# Mutating an antibody Fv against a DUF4325 protein

The target was a DUF4325 domain-containing protein from Nitrosomonadales.

Target sequence: MFTYQIKIADSDLASRQAAALLCAQIERRVLAGEKVAIDLSAVFSISESYADELFGVLALRYGLEWLTDHVALHNLKPFVFRAIADAIRQRLSSRSPSTPDIALLAARKALKQRQSRNI

Starting Fv, numbered sequentially along each chain (H: heavy, L: light; target residues take no prefix): VH: EVQLVESGGGLVQPGGSLRLSCAASGFTNGFYSMHWVRQAPGKGLEWVASIIEVLGLASYADSVKGRFTISADTSKNTAYLQMNSLRAEDTAVYYCARMPMRGLFTPSDGEYIDYWGQGTLVTVSS VL: DIQMTQSPSSLSASVGDRVTITCRASQSIKNYLAWYQQKPGKAPKLLIYSASKLASGVPSRFSGSRSGTDFTLTISSLQPEDFATYYCQQRGRSLGRLTFGQGTKVEIK

Co-folded model of the target and the binder:
């Protein structure tokens, strides 16, 4: 099993487009059987929109268990930590099991089960 | 100064329930995970459960999964351990512990238990 | 599923002795290891973090080192207050999981 390393060089993360590109890169790496480790030591600030577009979206699509199995975040400064955690928590709240479409839940489970054997 | 104070231990029959509390005071700015670690008489330290409140995430040792529930109330700075279906092998001193968080979803440098409570004794005996 | 193998399980020593305790990780954990001291009837207390860094208020006779997956706690000159049980600990790969060594009891000879 291989862990793909990403070091974020920018000190301020605000571009939704950059967040979406990185989100897609993480998805492709995990589908290819890798885990992803992200070093945020250089990051001093992150916008709510960036945190949501990257970490919120991953949490919504795949859930917290998927994140813990495939993604590692390192060297978080307190403000960055808070923004990322808030984005994840907000999207996990929207996954509440009230009256969800059963077919959609089954599709999400199937996608999760088709992730690499390196999980 | 940081203090963690456990309460709620006592004598209970097998199959019974107890709720432990860990009251925290003196916390400064930062993010922490809270942990329960137990020690049976004459034995070593055993991790039981953890909570990362900011994510609503709890983790459990296999030996307690399905029987114990960790939770937290930030308004009271208190973590809880609800222990159901207690067994004789659950007899131990239960410590509350905190760990500063430096990253997510993986071990990071500087993550260690920096404060422990004094422990509360749970005895499960007929 | 990282295993921590701590040795010895106990040792006897005299005041002034140099004492060495070892923990071996089953796979690489970099320097993500801590050492705790526990006296009878007391909660554990942090001694060493990040494999080699002294916690606040810990005497300089305590030191930690790493060689690959082998970690060592050393007490350079044992004092009467150092008779205790020592544990190594690392954070497991699963979120929130902690792994302790089985402990080393240091007894007076």
């Amino acid at each position: 099993m291989f862990t793909y390393q990403i070091k974020i060089a920018d000190s301020d993360l605000a571009s939704r487009q950059a967040a979406a590109l990185l989100c897609a890169q993480i998805e492709r790496r995990v589908l290819a059987g890798e885990k992803v480790a992200i070093d945020l030591s250089a990051v001093f600030s992150i916008s709510e929109s960036y945190a949501d577009e990257l970490f919120g979206v991953l949490a919504l699509r795949y859930g917290l268990e998927w994140l813990t199995d495939h993604v590692a975040l390192h060297n978080l400064k307190p403000f960055v930590f808070r923004a990322i955690a808030d984005a994840i928590r907000q999207r996990l709240s929207s996954r509440s099991p009230s009256t969800p479409d059963i077919a959609l839940l089954a599709a999400r489970k199937a996608l999760k089960q088709r992730q690499s054997r390196n999980i | 100064e940081v203090q963690l104070v456990e309460s709620g231990g006592g004598l209970v029959q097998p199959g019974g329930s107890l709720r432990l509390s860990c009251a925290a005071s003196g916390f400064t700015n930062g993010f922490y995970s809270m942990h329960w670690v137990r020690q049976a008489p004459g034995k070593g330290l055993e991790w039981v459960a953890s909570i990362i409140e900011v994510l609503g995430l709890a983790s459990y040792a296999d030996s307690v999964k399905g029987r114990f529930t960790i939770s937290a109330d930030t308004s009271k700075n208190t973590a809880y351990l609800q222990m159901n279906s207690l067994r004789a092998e659950d007899t131990a001193v239960y410590y509350c512990a905190r760990m500063p968080m430096r990253g997510l979803f993986t071990p990071s440098d500087g993550e260690y238990i920096d404060y422990w409570g004094q422990g509360t004794l749970v005895t499960v005996s007929s | 599923d990282i295993q921590m193998t701590q040795s010895p399980s106990s040792l006897s020593a005299s005041v002034g002795d140099r004492v060495t305790i070892t923990c071996r990780a089953s796979q690489s954990i970099k320097n993500y290891l801590a050492w705790y001291q526990q006296k009878p009837g007391k909660a554990p207390k942090l001694l060493i973090y990040s494999a080699s860094k002294l916690a606040s208020g810990v005497p300089s006779r305590f030191s930690g080192s790493r060689s690959g997956t082998d970690f060592t706690l050393t007490i350079s000159s044992l004092q009467p207050e150092d008779f205790a049980t020592y544990y190594c600990q690392q954070r497991g790969r699963s979120l929130g999981r902690l792994t302790f060594g089985q402990g080393t009891k240091v007894e007076i000879k």

Every structure and effect described here was computed, with outcomes judged by scoring a predicted interface rather than by measurement.

## The heavy-chain loops and the surface around Phe81

The first round put isoleucine in place of H:Leu57 in CDR-H2, and predicted affinity stayed about level. Both isomers rested against the target's Leu64, suggesting little preference for where the side chain branched. The working design kept leucine.

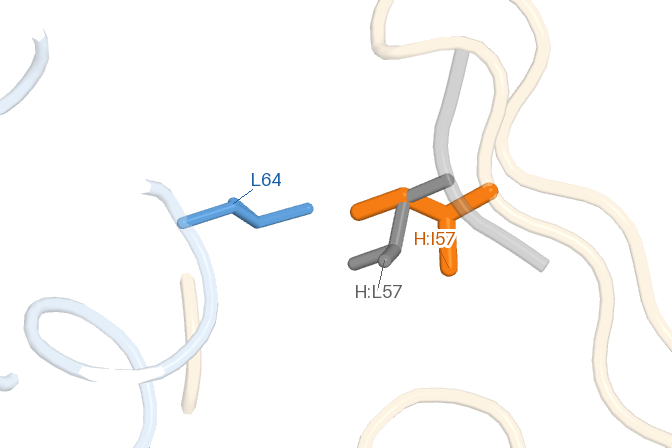
Isoleucine in place of H:Leu57 beside Leu64, with the old side chain gray, the new one orange and the target blue. Each close-up shows one of several predicted models, with close polar atoms joined by dashes; only those that persist from model to model count as bonds in the text.

With tyrosine in place of H:Gly103 in CDR-H3, predicted affinity fell. Glycine had only grazed Leu73, Leu76 and Phe81, and the variant could not be placed reliably. The loop may have needed glycine's small size or backbone freedom.

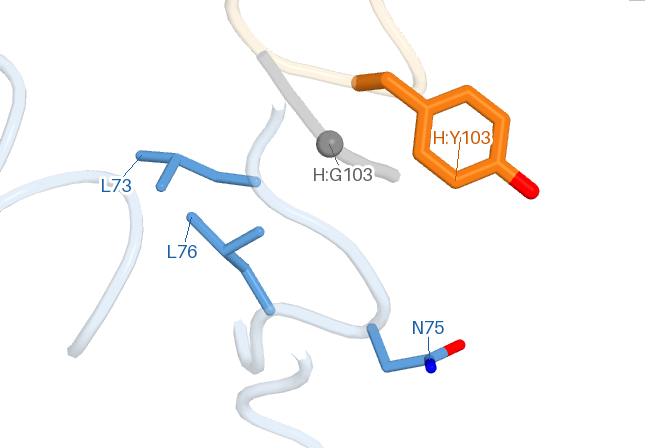
Tyrosine in place of H:Gly103, with Leu73, Asn75 and Leu76.

Round three combined aspartate in place of H:Phe31 in CDR-H1 with tryptophan in place of H:Val54 in CDR-H2, and was far inferior by the score. Phenylalanine had lain against Pro78, Phe81 and Arg82, while valine touched Phe81 and Ala85. No dependable binding arrangement emerged, and either the lost ring or the added bulk could have been responsible.

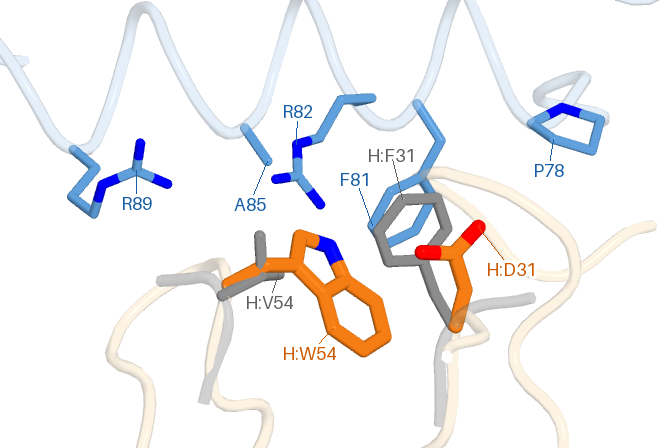
Aspartate in place of H:Phe31 and tryptophan in place of H:Val54, overlaid on the earlier pose near Phe81, Arg82 and Ala85.

Isoleucine in place of H:Val54 raised predicted affinity and entered the working design. It kept the contacts with Phe81 and Ala85, although the pose shifted and a backbone hydrogen bond to Arg89 disappeared. One extra carbon may have filled the space against this helix better.

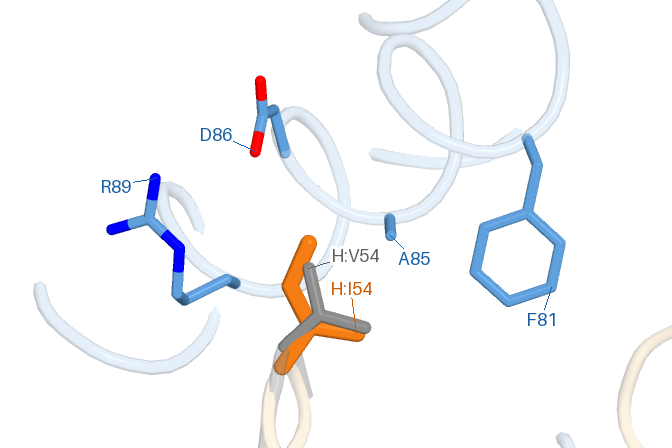
Isoleucine in place of H:Val54, with Phe81, Ala85, Asp86 and Arg89.

## The Leu73 strand and the Ile88 helix

Round five tried glycine in place of H:Arg102 and tryptophan in place of H:Leu104, and predicted affinity fell steeply. These CDR-H3 residues had formed backbone-to-backbone hydrogen bonds with the target, arginine to Asn75 and Leu76, and leucine to Leu73. The leucine also nestled against Leu73, Leu76 and Phe81. The variant's position was uncertain; a looser backbone or an oversized ring might have disrupted this pairing.

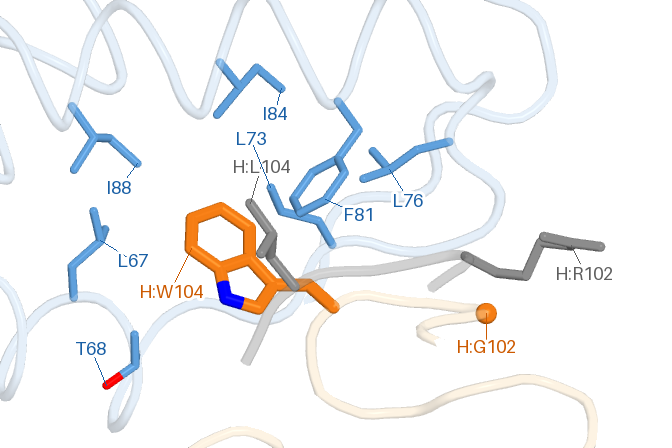
Glycine in place of H:Arg102 and tryptophan in place of H:Leu104, near Leu73, Leu76 and Phe81.

Tryptophan in place of H:Leu55 in CDR-H2 proved far inferior by the score. Leucine had leaned on Ile88, and the mutation left no trustworthy pose, perhaps because the indole ring was too large to fit there.

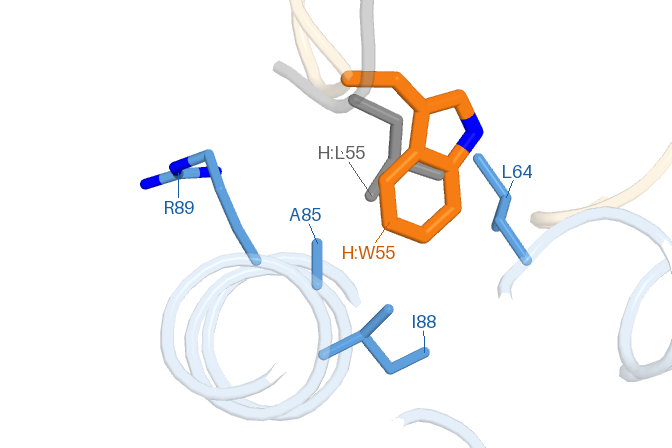
Tryptophan in place of H:Leu55, with Leu64, Ala85, Ile88 and Arg89.

Next came valine in place of H:Thr106 in CDR-H3, and predicted affinity fell. Both residues touched Ala72 and His74, though the pose moved. Valine has a methyl where threonine has a hydroxyl, so polarity may have helped beside this strand, but the contacts did not establish why.

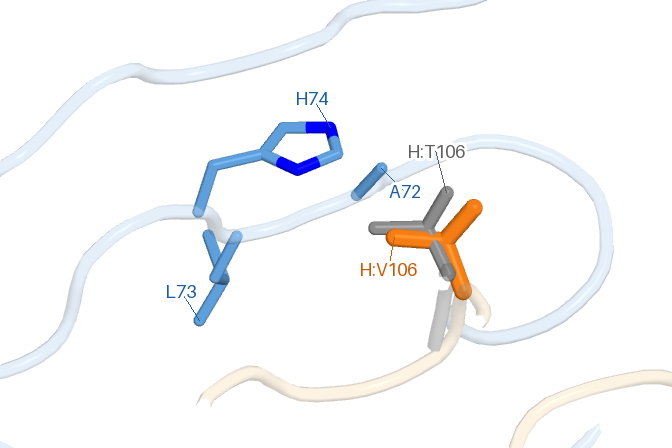
Valine in place of H:Thr106, with Ala72, Leu73 and His74.

Alanine in place of H:Leu55 sent predicted affinity sharply down, and the Fv had no convincing placement. A methyl group was probably too short to reach Ile88. Taken with the tryptophan result, this suggested a need for a medium-sized side chain.

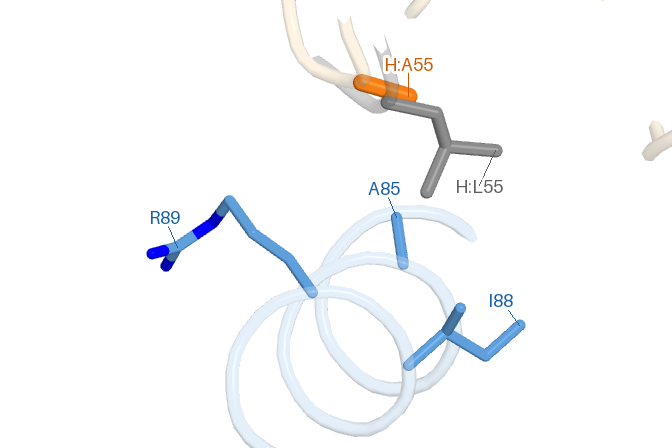
Alanine in place of H:Leu55, overlaid on the earlier pose with Ala85, Ile88 and Arg89.

Round nine paired leucine in place of H:Phe31 with tyrosine in place of H:Leu104, and came out far inferior by the score. Both original residues had touched Phe81, and the new complex could not be modelled with confidence. Altered shape around that ring was a plausible cause, though neither mutation was tested alone.

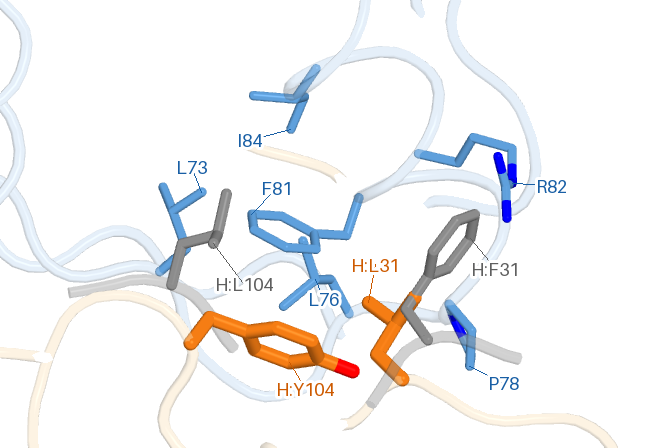
Leucine in place of H:Phe31 and tyrosine in place of H:Leu104, near Leu73, Pro78 and Phe81.

With glutamate in place of H:Leu55 and serine in place of H:Thr106, predicted affinity fell a long way. No reliable pose showed what became of the contacts with Ile88, Ala72 and His74. Burying a charge against Ile88 would be costly, but serine's share could not be separated. The working design still carried only the H:Ile54 mutation.

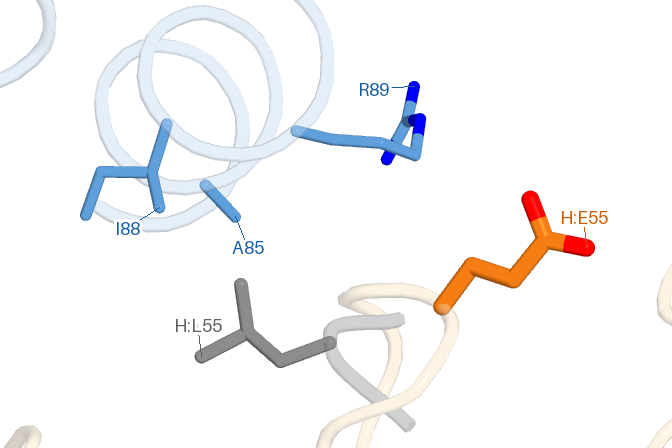
Glutamate in place of H:Leu55, with Ala85, Ile88 and Arg89.

## The hydrophobic patch around Leu67

Threonine in place of H:Phe105 in CDR-H3 was inferior by the score and was dropped. The ring had contacted Leu64, Leu67, Thr68, Val71 and Ile88; threonine touched Thr68 and Leu73 and hydrogen-bonded to the Val71 backbone. In the shifted pose, H:Leu104 reached Ile84 and Ala85, but H:Arg102 lost its backbone bonds and H:Thr106 left His74. The new contacts apparently could not make up for these losses and the ring's broad coverage.

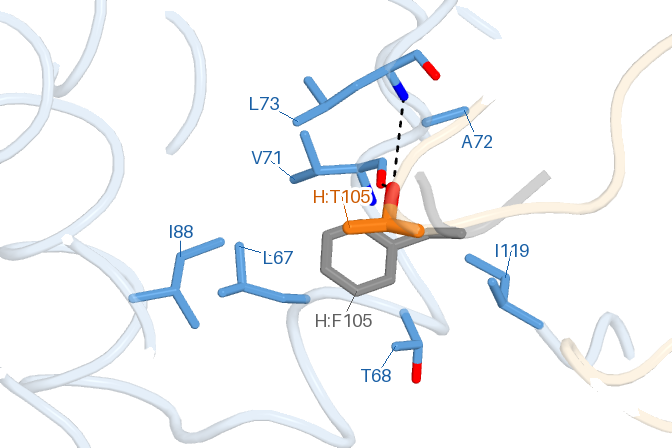
Threonine in place of H:Phe105, near Leu67, Thr68, Val71, Leu73 and Ile88.

## Polar contacts from His74 to Arg82

Tyrosine in place of H:Phe31 was superior by the score and joined the working design. The pose shifted, yet the ring still met Pro78, Phe81 and Arg82, and the residue gained a hydrogen bond to Arg82. Adding a polar contact while keeping the packing probably explained the rise.

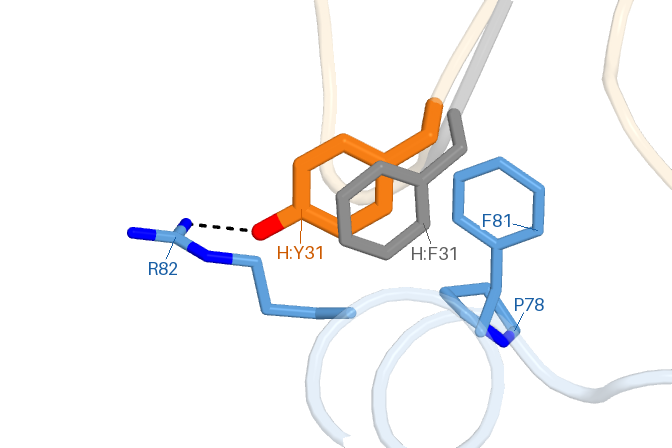
Tyrosine in place of H:Phe31, with the old binder overlaid on the new pose beside Pro78, Phe81 and Arg82.

Leucine in place of H:Arg102 lowered predicted affinity, so arginine stayed. The backbone hydrogen bonds to Asn75 and Leu76 survived, leaving the fall unexplained by the contacts.

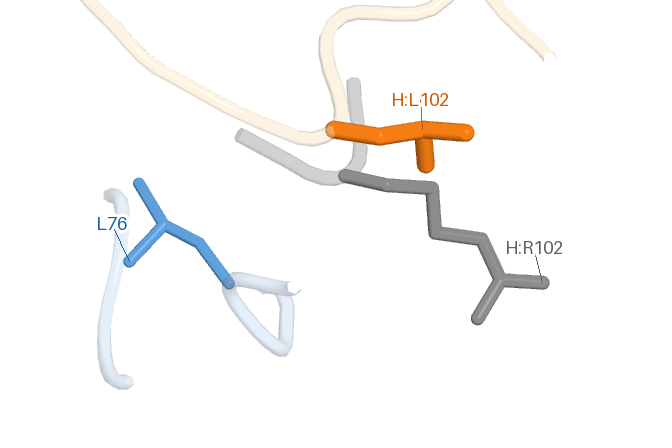
Leucine in place of H:Arg102, with Leu76.

Round fourteen put aspartate in place of H:Tyr31 and serine in place of H:Thr106; predicted affinity rose, and both were kept. Aspartate gave up Pro78 but still touched Phe81 and formed a salt bridge with the positively charged Arg82. Serine retained Ala72 and released His74, which gained a hydrogen bond from H:Ser108. The backbone bond from H:Ile54 to Arg89, which had reappeared in the working design, was lost.

The new polar contacts may have outweighed those losses, but neither mutation could be credited alone. Each had earlier belonged to a far inferior pair, suggesting that their partners or the surrounding sequence had caused those falls.

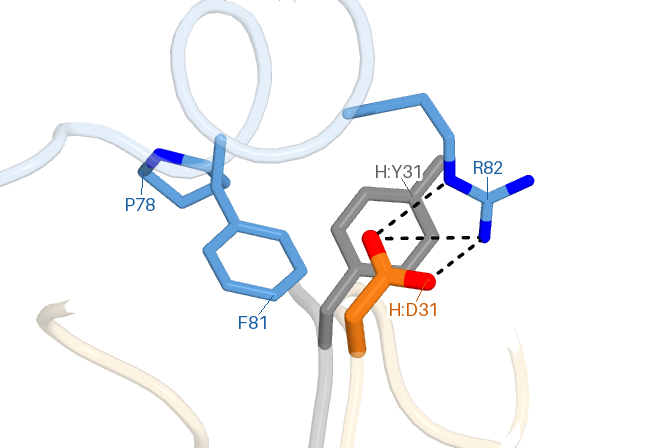
Aspartate in place of H:Tyr31, with Pro78, Phe81 and Arg82.

## The interface as a whole

The best design carried H:Asp31, H:Ile54 and H:Ser106, and its predicted affinity was far above that of the starting Fv.

Final sequence: VH: EVQLVESGGGLVQPGGSLRLSCAASGFTNGDYSMHWVRQAPGKGLEWVASIIEILGLASYADSVKGRFTISADTSKNTAYLQMNSLRAEDTAVYYCARMPMRGLFSPSDGEYIDYWGQGTLVTVSS VL: DIQMTQSPSSLSASVGDRVTITCRASQSIKNYLAWYQQKPGKAPKLLIYSASKLASGVPSRFSGSRSGTDFTLTISSLQPEDFATYYCQQRGRSLGRLTFGQGTKVEIK

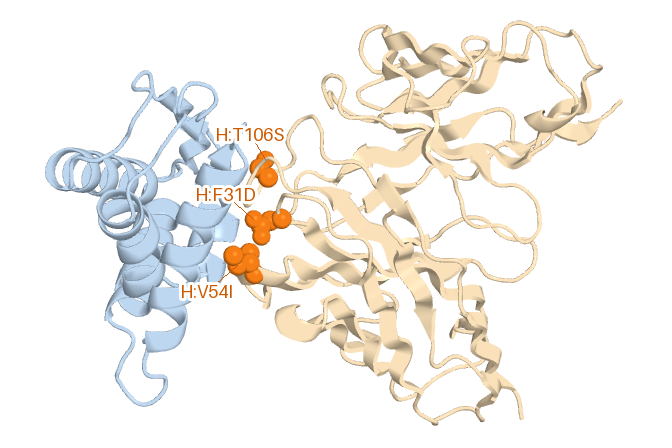
The whole final complex, with the target pale blue, the binder pale orange and the mutated side chains as orange spheres.

The predictions favored a hydrophobic core supplied by the heavy chain: aromatic H:Phe105 on the Leu67 patch, H:Leu104 against Leu73 and Phe81, and medium-sized aliphatic H:Ile54 and H:Leu55 along the helix from Phe81 to Ile88. They also favored preserving the CDR-H3 backbone pairing, with H:Arg102 and H:Gly103 unchanged.

Around that core, the preferred designs offered Arg82 a polar partner, H:Tyr31 or H:Asp31, and kept a small hydroxyl-bearing residue, H:Thr106 or H:Ser106, beside Ala72. Aspartate with serine scored best. The single mutations to avoid were those that greatly enlarged or shrank H:Leu55, added bulk at H:Gly103, removed the H:Phe105 ring, or made H:Arg102 or H:Thr106 nonpolar. Large aromatics in place of H:Val54 or H:Leu104 and a negative charge in place of H:Leu55 also looked unfavorable, though that evidence came only from paired mutations.